The binder covered a largely nonpolar patch of an FMN-dependent dehydrogenase from Actinomycetes, where a pair of strands and the turn between them lay beside a loop and the start of a helix.

Target sequence: MPSYRTVLTVAALRPGRSPGDVEDAARAAVEATTTLEAFQVGIVAGEPHVTVRFTGVDDAEAREVHERVTVAVDAVAETPRRLLGKVVAGRTVPLATGPGAWRE

Starting minibinder, 75 residues: MEWIKKYDDFMEKIKEMPKNRKGYLDIVFEFLEFKAELKKLSDEISEEEFREVIDEAEKEIKESFAGFNMKKNFQ

Computed backbone of the complex, before any changes:
Amino acid sequence: MPSYRTVLTVAALRPGRSPGDVEDAARAAVEATTTLEAFQVGIVAGEPHVTVRFTGVDDAEAREVHERVTVAVDAVAETPRRLLGKVVAGRTVPLATGPGAWRE
Amino acid sequence: MEWIKKYDDFMEKIKEMPKNRKGYLDIVFEFLEFKAELKKLSDEISEEEFREVIDEAEKEIKESFAGFNMKKNFQ
């Protein structure tokens, strides 16, 4: 089954929240409907980020999971930049997730 | 100056942090707090100094945790 990644830049933890809360929020959001494959943190060009890797049957499901993860983590930490990617041959290929998702 | 003490304290924290999954998770978020504290001291530190300090702190974290396989230990 395909693997996907939600990558969130983190600008701040919200008051009273911990790094564990971020992981817990991401895990709960993924595991509501699919499998969490990995939760990773890192720093790129001075900016902390989290990477949430999960299983999805297709891009449509991945977009739903990505939105749920983004909302859940944003309740715990400020996440100004977000990316959904598909894992293809060990690389992350960006998928579109913009405001068009609410179009009728 | 206050920013120098904050920098020295953070560099020491990196060195003392356990070199495992929890330690790496904690230090990445401590780095975030350190950046925020330095921004509050904008009258003590220039933009150039701020960028240099942040780059040095990032490098120190990566070097201190280099022997730790972060990808395998985050699941």

The binder's second helix lay across this patch, flanked by its third helix and tail loop. All structures and binding outcomes here were computed rather than measured. Each variant was compared with its parent, the best design up to that point.

The first variant combined L32F and K62L. Binder L32 had nestled among target V10, A11, A12 and P48, while K62 hydrogen-bonded to the backbone of target I43. The variant was predicted to bind far less tightly than the parent. No reliable pose emerged, so neither crowding at position 32 nor the missing hydrogen-bond donor could be singled out.

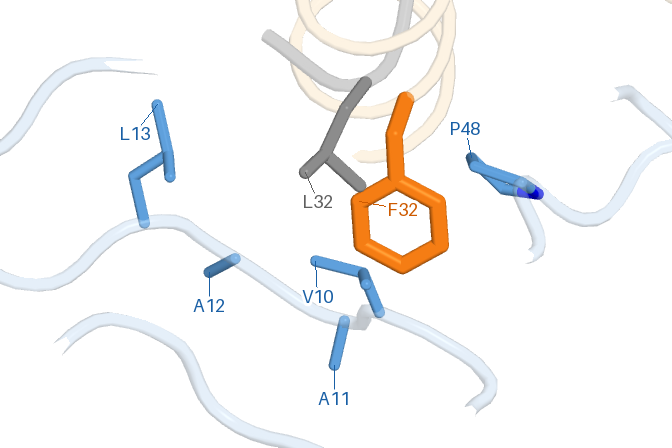
L32F near target V10, A11, A12 and P48, with the old side chain gray, the new one orange and target residues blue. Here and below, any dashes link polar atoms that lie close in one sampled model; the text counts only contacts that most of the models share.

F29M came with K71Q. Binder F29 had rested against target L13, P19 and V22, whereas K71 only grazed target Q40. The computed verdict was much worse binding. M29 kept only P19 and Q71 made no lasting contact, suggesting that methionine could not fill the aromatic ring's space.

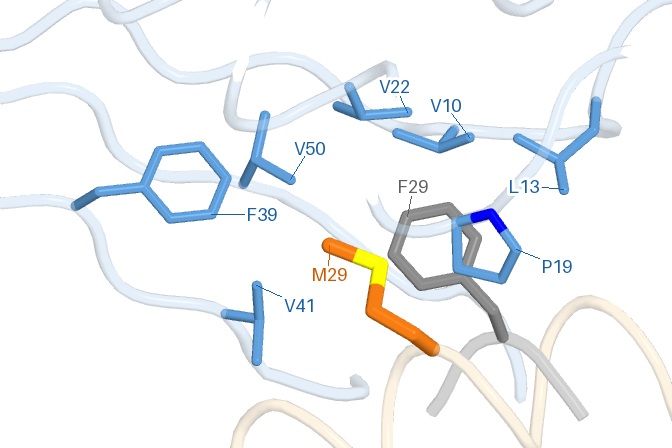
F29M beside target L13, P19, V22 and V50.

E16D, K71E and F74N were tried together. Binder E16 had no regular partner, K71 brushed target Q40, and F74 lay against target F39, Q40 and V41. Binding was computed to be essentially unaltered, and the parent stayed. N74 retained only Q40, while binder R21 gained a hydrogen bond to the F39 backbone. The tail's ring seemed dispensable, or its loss was offset.

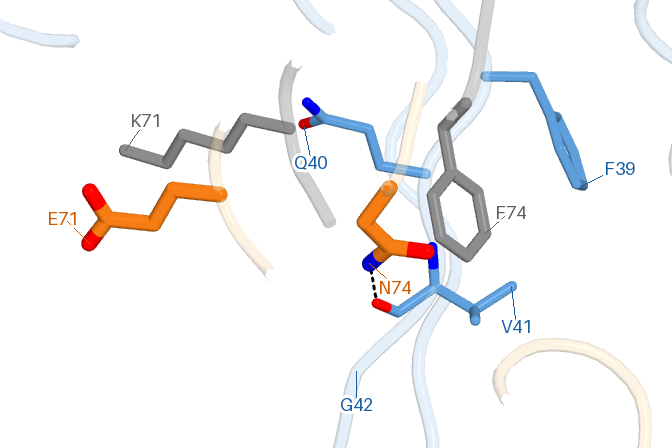
F74N and K71E beside target F39, Q40, V41 and G42.

L25A was paired with E58I. Binder L25 had touched target P19 and V41; E58 had leaned on target I43 and hydrogen-bonded to the A45 and G46 backbone. The modelled hold became far looser. A25 scarcely reached V41, I58 met I43 and G46 without hydrogen bonds, and the binder shifted. Lost bulk and lost anchoring at the turn may both have mattered.

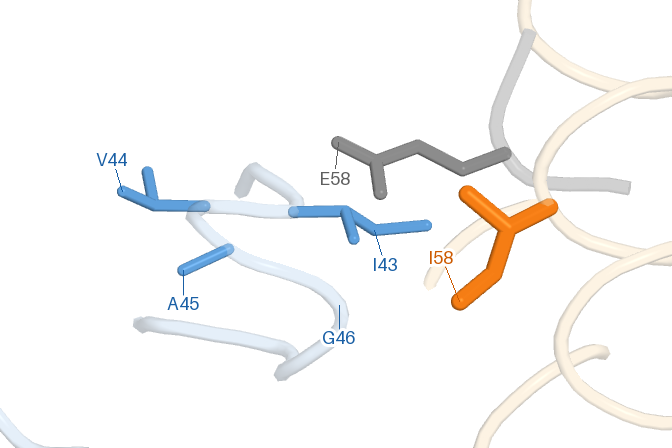
E58I beside target I43, V44, A45 and G46.

R21K, F29D and L32W altered the second helix. R21 had formed a salt bridge with target E23, F29 had covered target L13, P19 and V22, and L32 had sat between the target's V10–A12 loop and P48. There was reason to expect much weaker binding. The binder could not be placed with confidence, though a charge on nonpolar surface and an oversized ring were plausible causes.

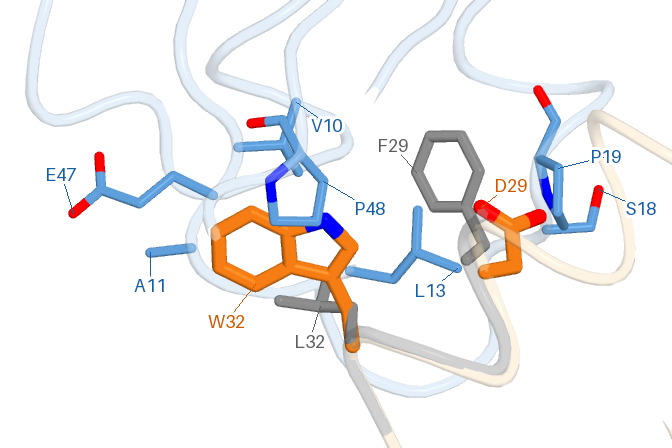
F29D and L32W, laid onto the parent's pose, near target V10, L13, P19 and P48.

L25Q and I54T replaced a leucine lying on target P19 and V41 and an isoleucine that skimmed target G46. The pair was flagged for a predicted loss of affinity. Q25 kept only V41, and T54 lost touch with the target. A polar amide probably covered this spot less well than leucine.

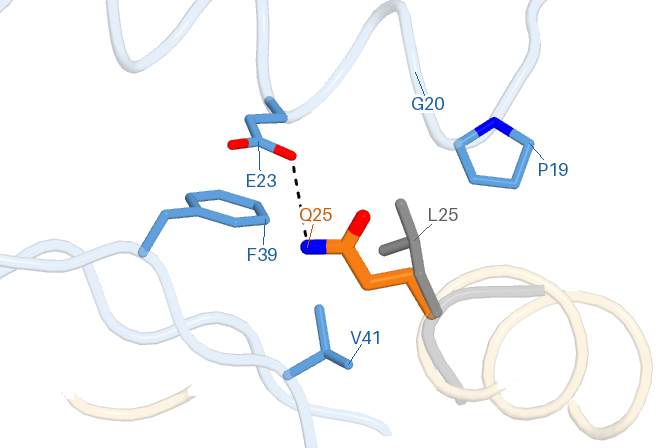
L25Q beside target P19, E23, F39 and V41.

D26F accompanied L32F. Binder D26 had just reached target P19, while L32 occupied the hollow between target V10–A12 and P48. This variant was expected to bind much less tightly than the parent, and it had no dependable pose. Both L32F variants had now fared alike, hinting that the ring fitted poorly, although neither isolated it.

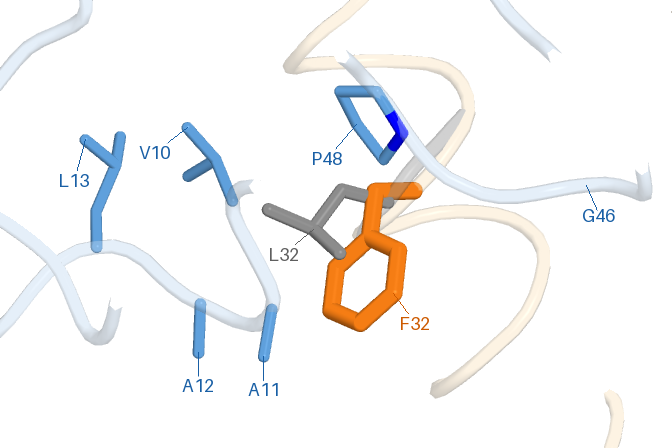
L32F among target V10, A11, A12, G46 and P48.

L25R and K72T changed the leucine over target P19 and V41 and a tail lysine with no settled partner. The predicted verdict was improved binding, and this variant became the parent. R25 kept both contacts, reached target F39 and formed a salt bridge with target E23. Binder F29 gained target V50, while T72 merely brushed target Q40. Arginine plausibly supplied both a nonpolar stem and a complementary charge, though its effect was not separated from that of K72T.

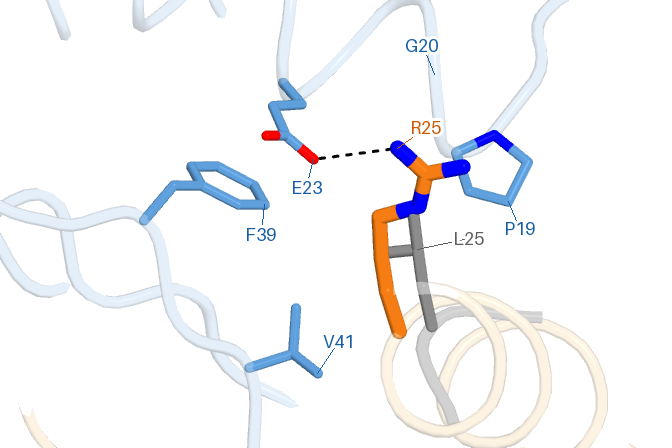
L25R beside target P19, E23, F39 and V41.

R25I and N73Q then replaced that arginine, which spanned target P19, F39, V41 and E23, and a tail residue without lasting contacts. Computed binding was about unchanged, so the parent was kept. I25 touched only V41, and Q73 remained free. The contacts did not explain this tolerance, but the salt bridge from position 25 appeared not to be essential.

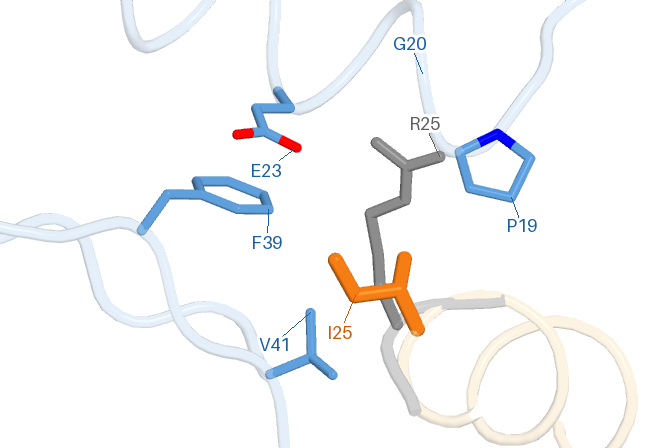
R25I beside target P19, E23, F39 and V41.

A36N, I61V and K71E came next. Binder A36 and K71 had no persistent contacts in this parent, and I61 only grazed target I43. The predicted hold was tighter, and all three substitutions were carried forward. N36 hydrogen-bonded to the backbone of target A11, binder V61 and K62 settled against I43, and E71 stayed clear. The new bond and closer packing were both likely contributors, but their shares were unknown.

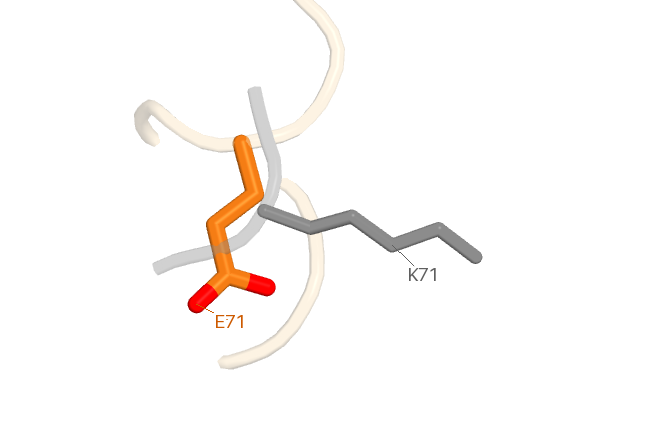
K71E, with no target residue close enough to be drawn.

K35R was combined with T72F. Binder K35 had hydrogen-bonded to the backbone of target G46 and paired with target E47; T72 now had no regular partner. There was reason to expect neither stronger nor weaker binding, and the parent stood. R35 kept the hydrogen bond without the salt bridge, and F72 reached target R5 and T51. These changes were perhaps minor, or cancelled out.

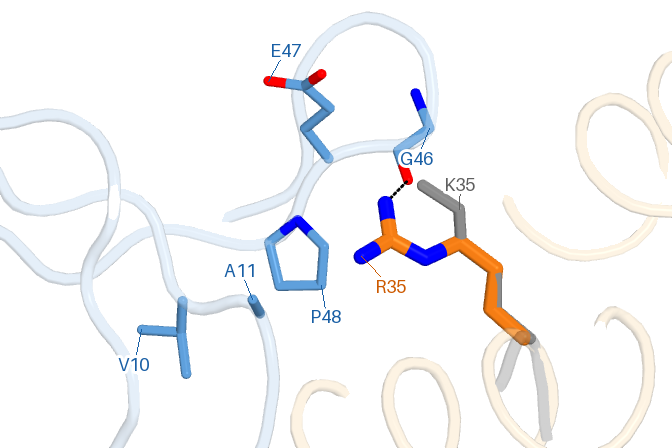
K35R near target G46, E47 and P48.

R25D and N36G replaced the arginine that met target P19, F39, V41 and E23 and the asparagine bonded to target A11. The prediction flagged a large affinity loss. D25 kept only V41, G36 made no stable contact, and binder R21 also lost its salt bridge to E23. Repulsion between D25 and E23 probably compounded the missing hydrogen bond.

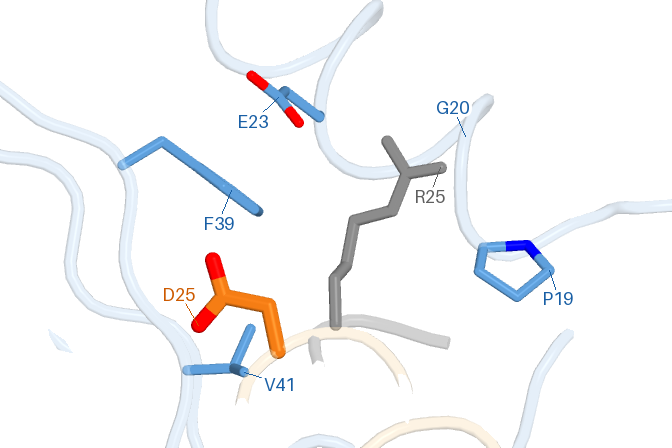
R25D beside target P19, E23, F39 and V41.

L32W was tried with F74V. Binder L32 had filled the space between target V10–A12 and P48, while F74 no longer held the target. The variant was predicted to bind far less tightly than the parent. In a shifted pose, W32 hydrogen-bonded to the A11 backbone and lay on target G46, E47 and P48, while V74 found target R27 and L36–F39. Binder F29 lost target V22 and V50, suggesting that the large indole had displaced the helix.

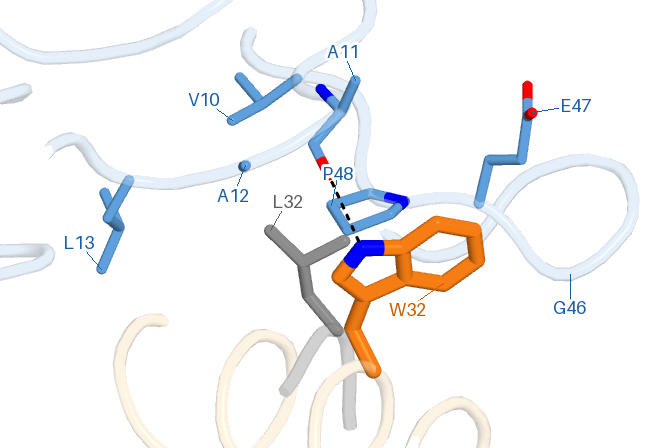
L32W among target V10, A11, G46, E47 and P48.

K35R and T72F returned with K39E. Of the original binder residues, only K35 had consistently engaged the target, at G46 and E47. The computed verdict was steady binding, and the parent remained. R35 again kept only the G46 hydrogen bond, and neither E39 nor F72 found a lasting partner. The E47 salt bridge therefore seemed to add little.

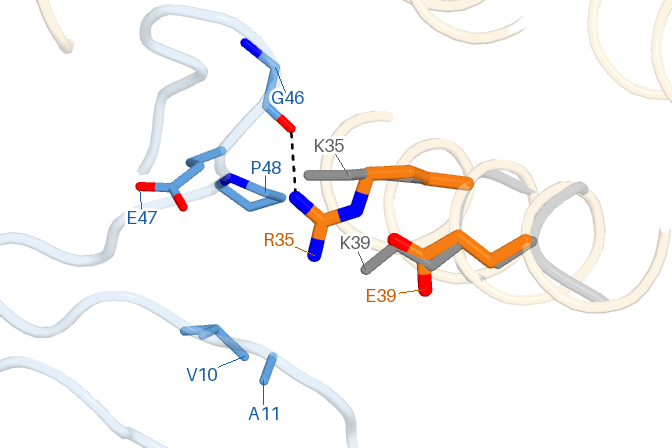
K35R and K39E near target A11, G46, E47 and P48.

R21K, Y24F and M70K were introduced together. Binder R21 had paired with target E23, Y24 had rested on target V41, and M70 had skimmed target Q40. Binding was computed to be much the same, and none was adopted. K21 gave up the salt bridge, F24 covered target V41 and G42, and K70 remained marginal. The hydroxyl and bridge seemed expendable, though new contacts from binder T72 to target V7 and T92 may have compensated.

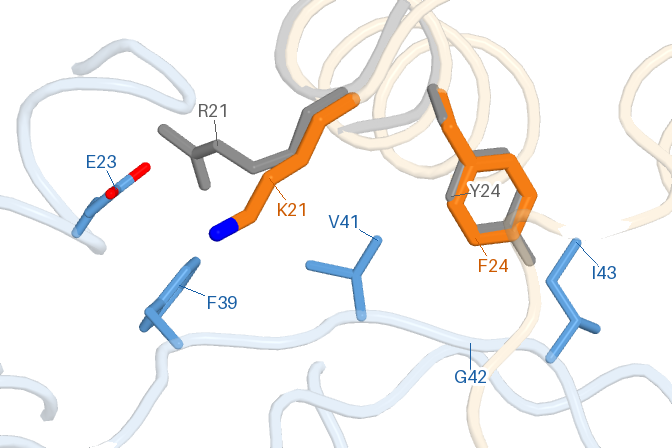
Y24F and R21K near target E23, F39, V41 and G42.

R25Q and F74E changed the arginine against target P19, F39, V41 and E23 and an unengaged tail residue. The modelled hold was looser. Q25 touched only V41, E74 stayed free, and binder R21 lost its pairing with E23. As with L25Q, glutamine seemed to offer neither enough nonpolar surface nor a helpful charge.

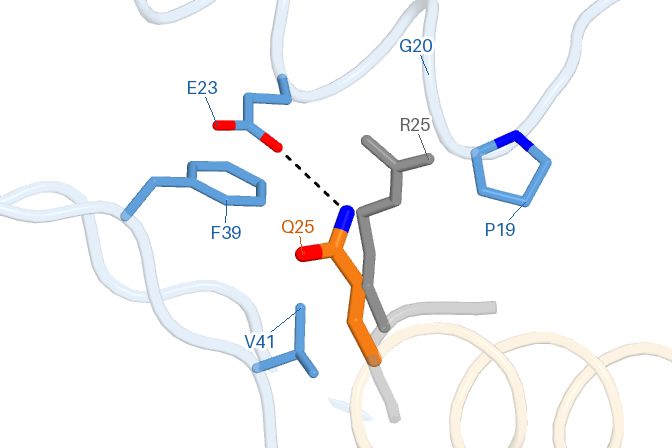
R25Q beside target P19, E23, F39 and V41.

F31V, I54V and E58M lay around the target's turn. F31 had covered target I43, G46 and P48, I54 had brushed G46, and E58 had touched I43 and bonded to the A45 and G46 backbone. There was reason to expect far weaker binding. V31 and M58 kept only I43, V54 fell out of contact, and binder K62 lost its hydrogen bond to I43. The turn probably needed broad packing, polar anchoring or both.

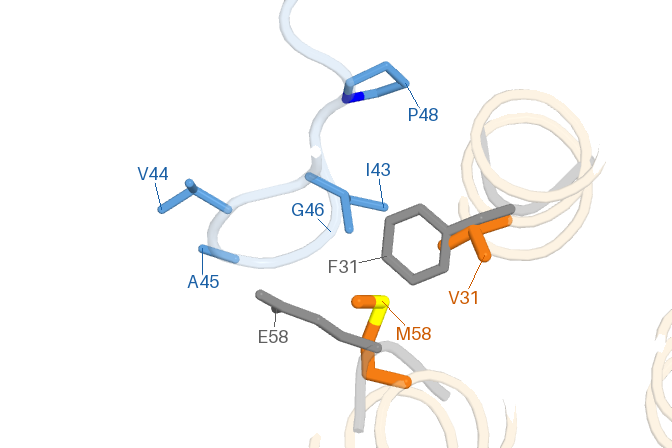
E58M and F31V beside target I43, A45, G46 and P48.

F31M, L32W and K35S were combined. F31 had lain on target I43, G46 and P48, L32 on target V10–A12 and P48, and K35 had held target G46 and E47. The set was flagged for a large predicted drop in affinity. The pose moved: M31 kept only I43, W32 missed V10, and S35 hardly reached G46. Binder F29 again lost target V22 and V50, consistent with tryptophan disturbing the fit, although the other substitutions may have contributed.

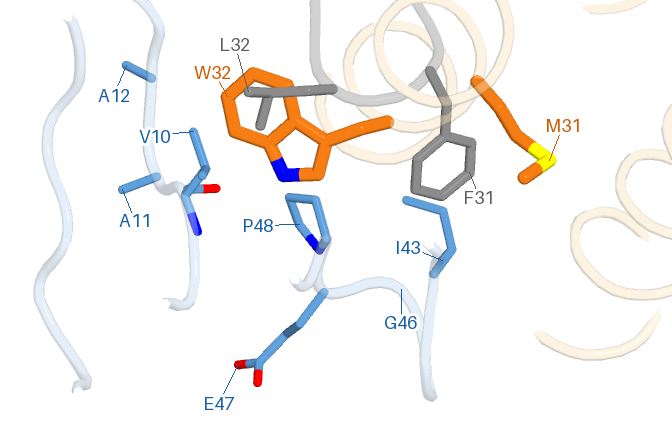
L32W and F31M among target A11, A12, I43, G46 and P48.

The best design overall carried L25R, A36N, I61V, K71E and K72T. It had a confidently modelled interface and was predicted to bind more tightly than the starting design.

Final sequence: MEWIKKYDDFMEKIKEMPKNRKGYRDIVFEFLEFKNELKKLSDEISEEEFREVIDEAEKEVKESFAGFNMETNFQ

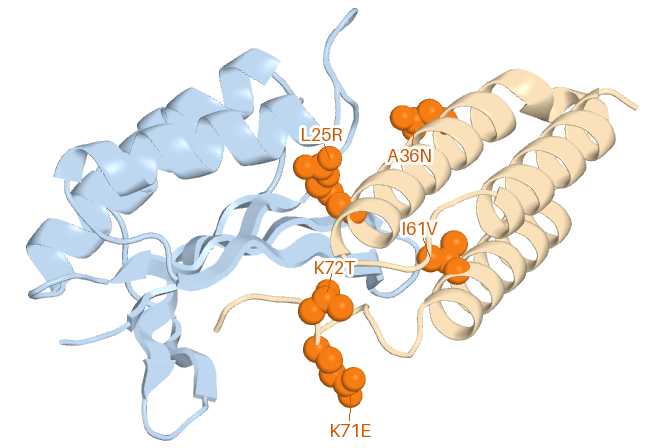
The final complex, with the target pale blue, the binder pale orange and side chains that differ from the start as orange spheres.

The predictions favored a closely fitted nonpolar core on the binder's second helix, though substitutions always came in groups and each position's needs were inferred. Binder V28 lay along target V41–I43, aromatic F29 covered target L13, P19, V22 and V50, aromatic F31 met the turn, and medium-sized L32 fitted between the target's loop and P48. Around this core, the favored design hydrogen-bonded to target backbone through K35, N36, E58 and K62, and set a small nonpolar V61 against target I43. Binder position 25 did best with arginine or isoleucine, while the tail tolerated varied changes and positions 21, 24 and 35 accepted conservative ones. The predictions disfavored variants with large rings at binder position 32, loss of the ring at 29 or 31, nonpolar replacements for E58, or alanine, glutamine or aspartate at 25.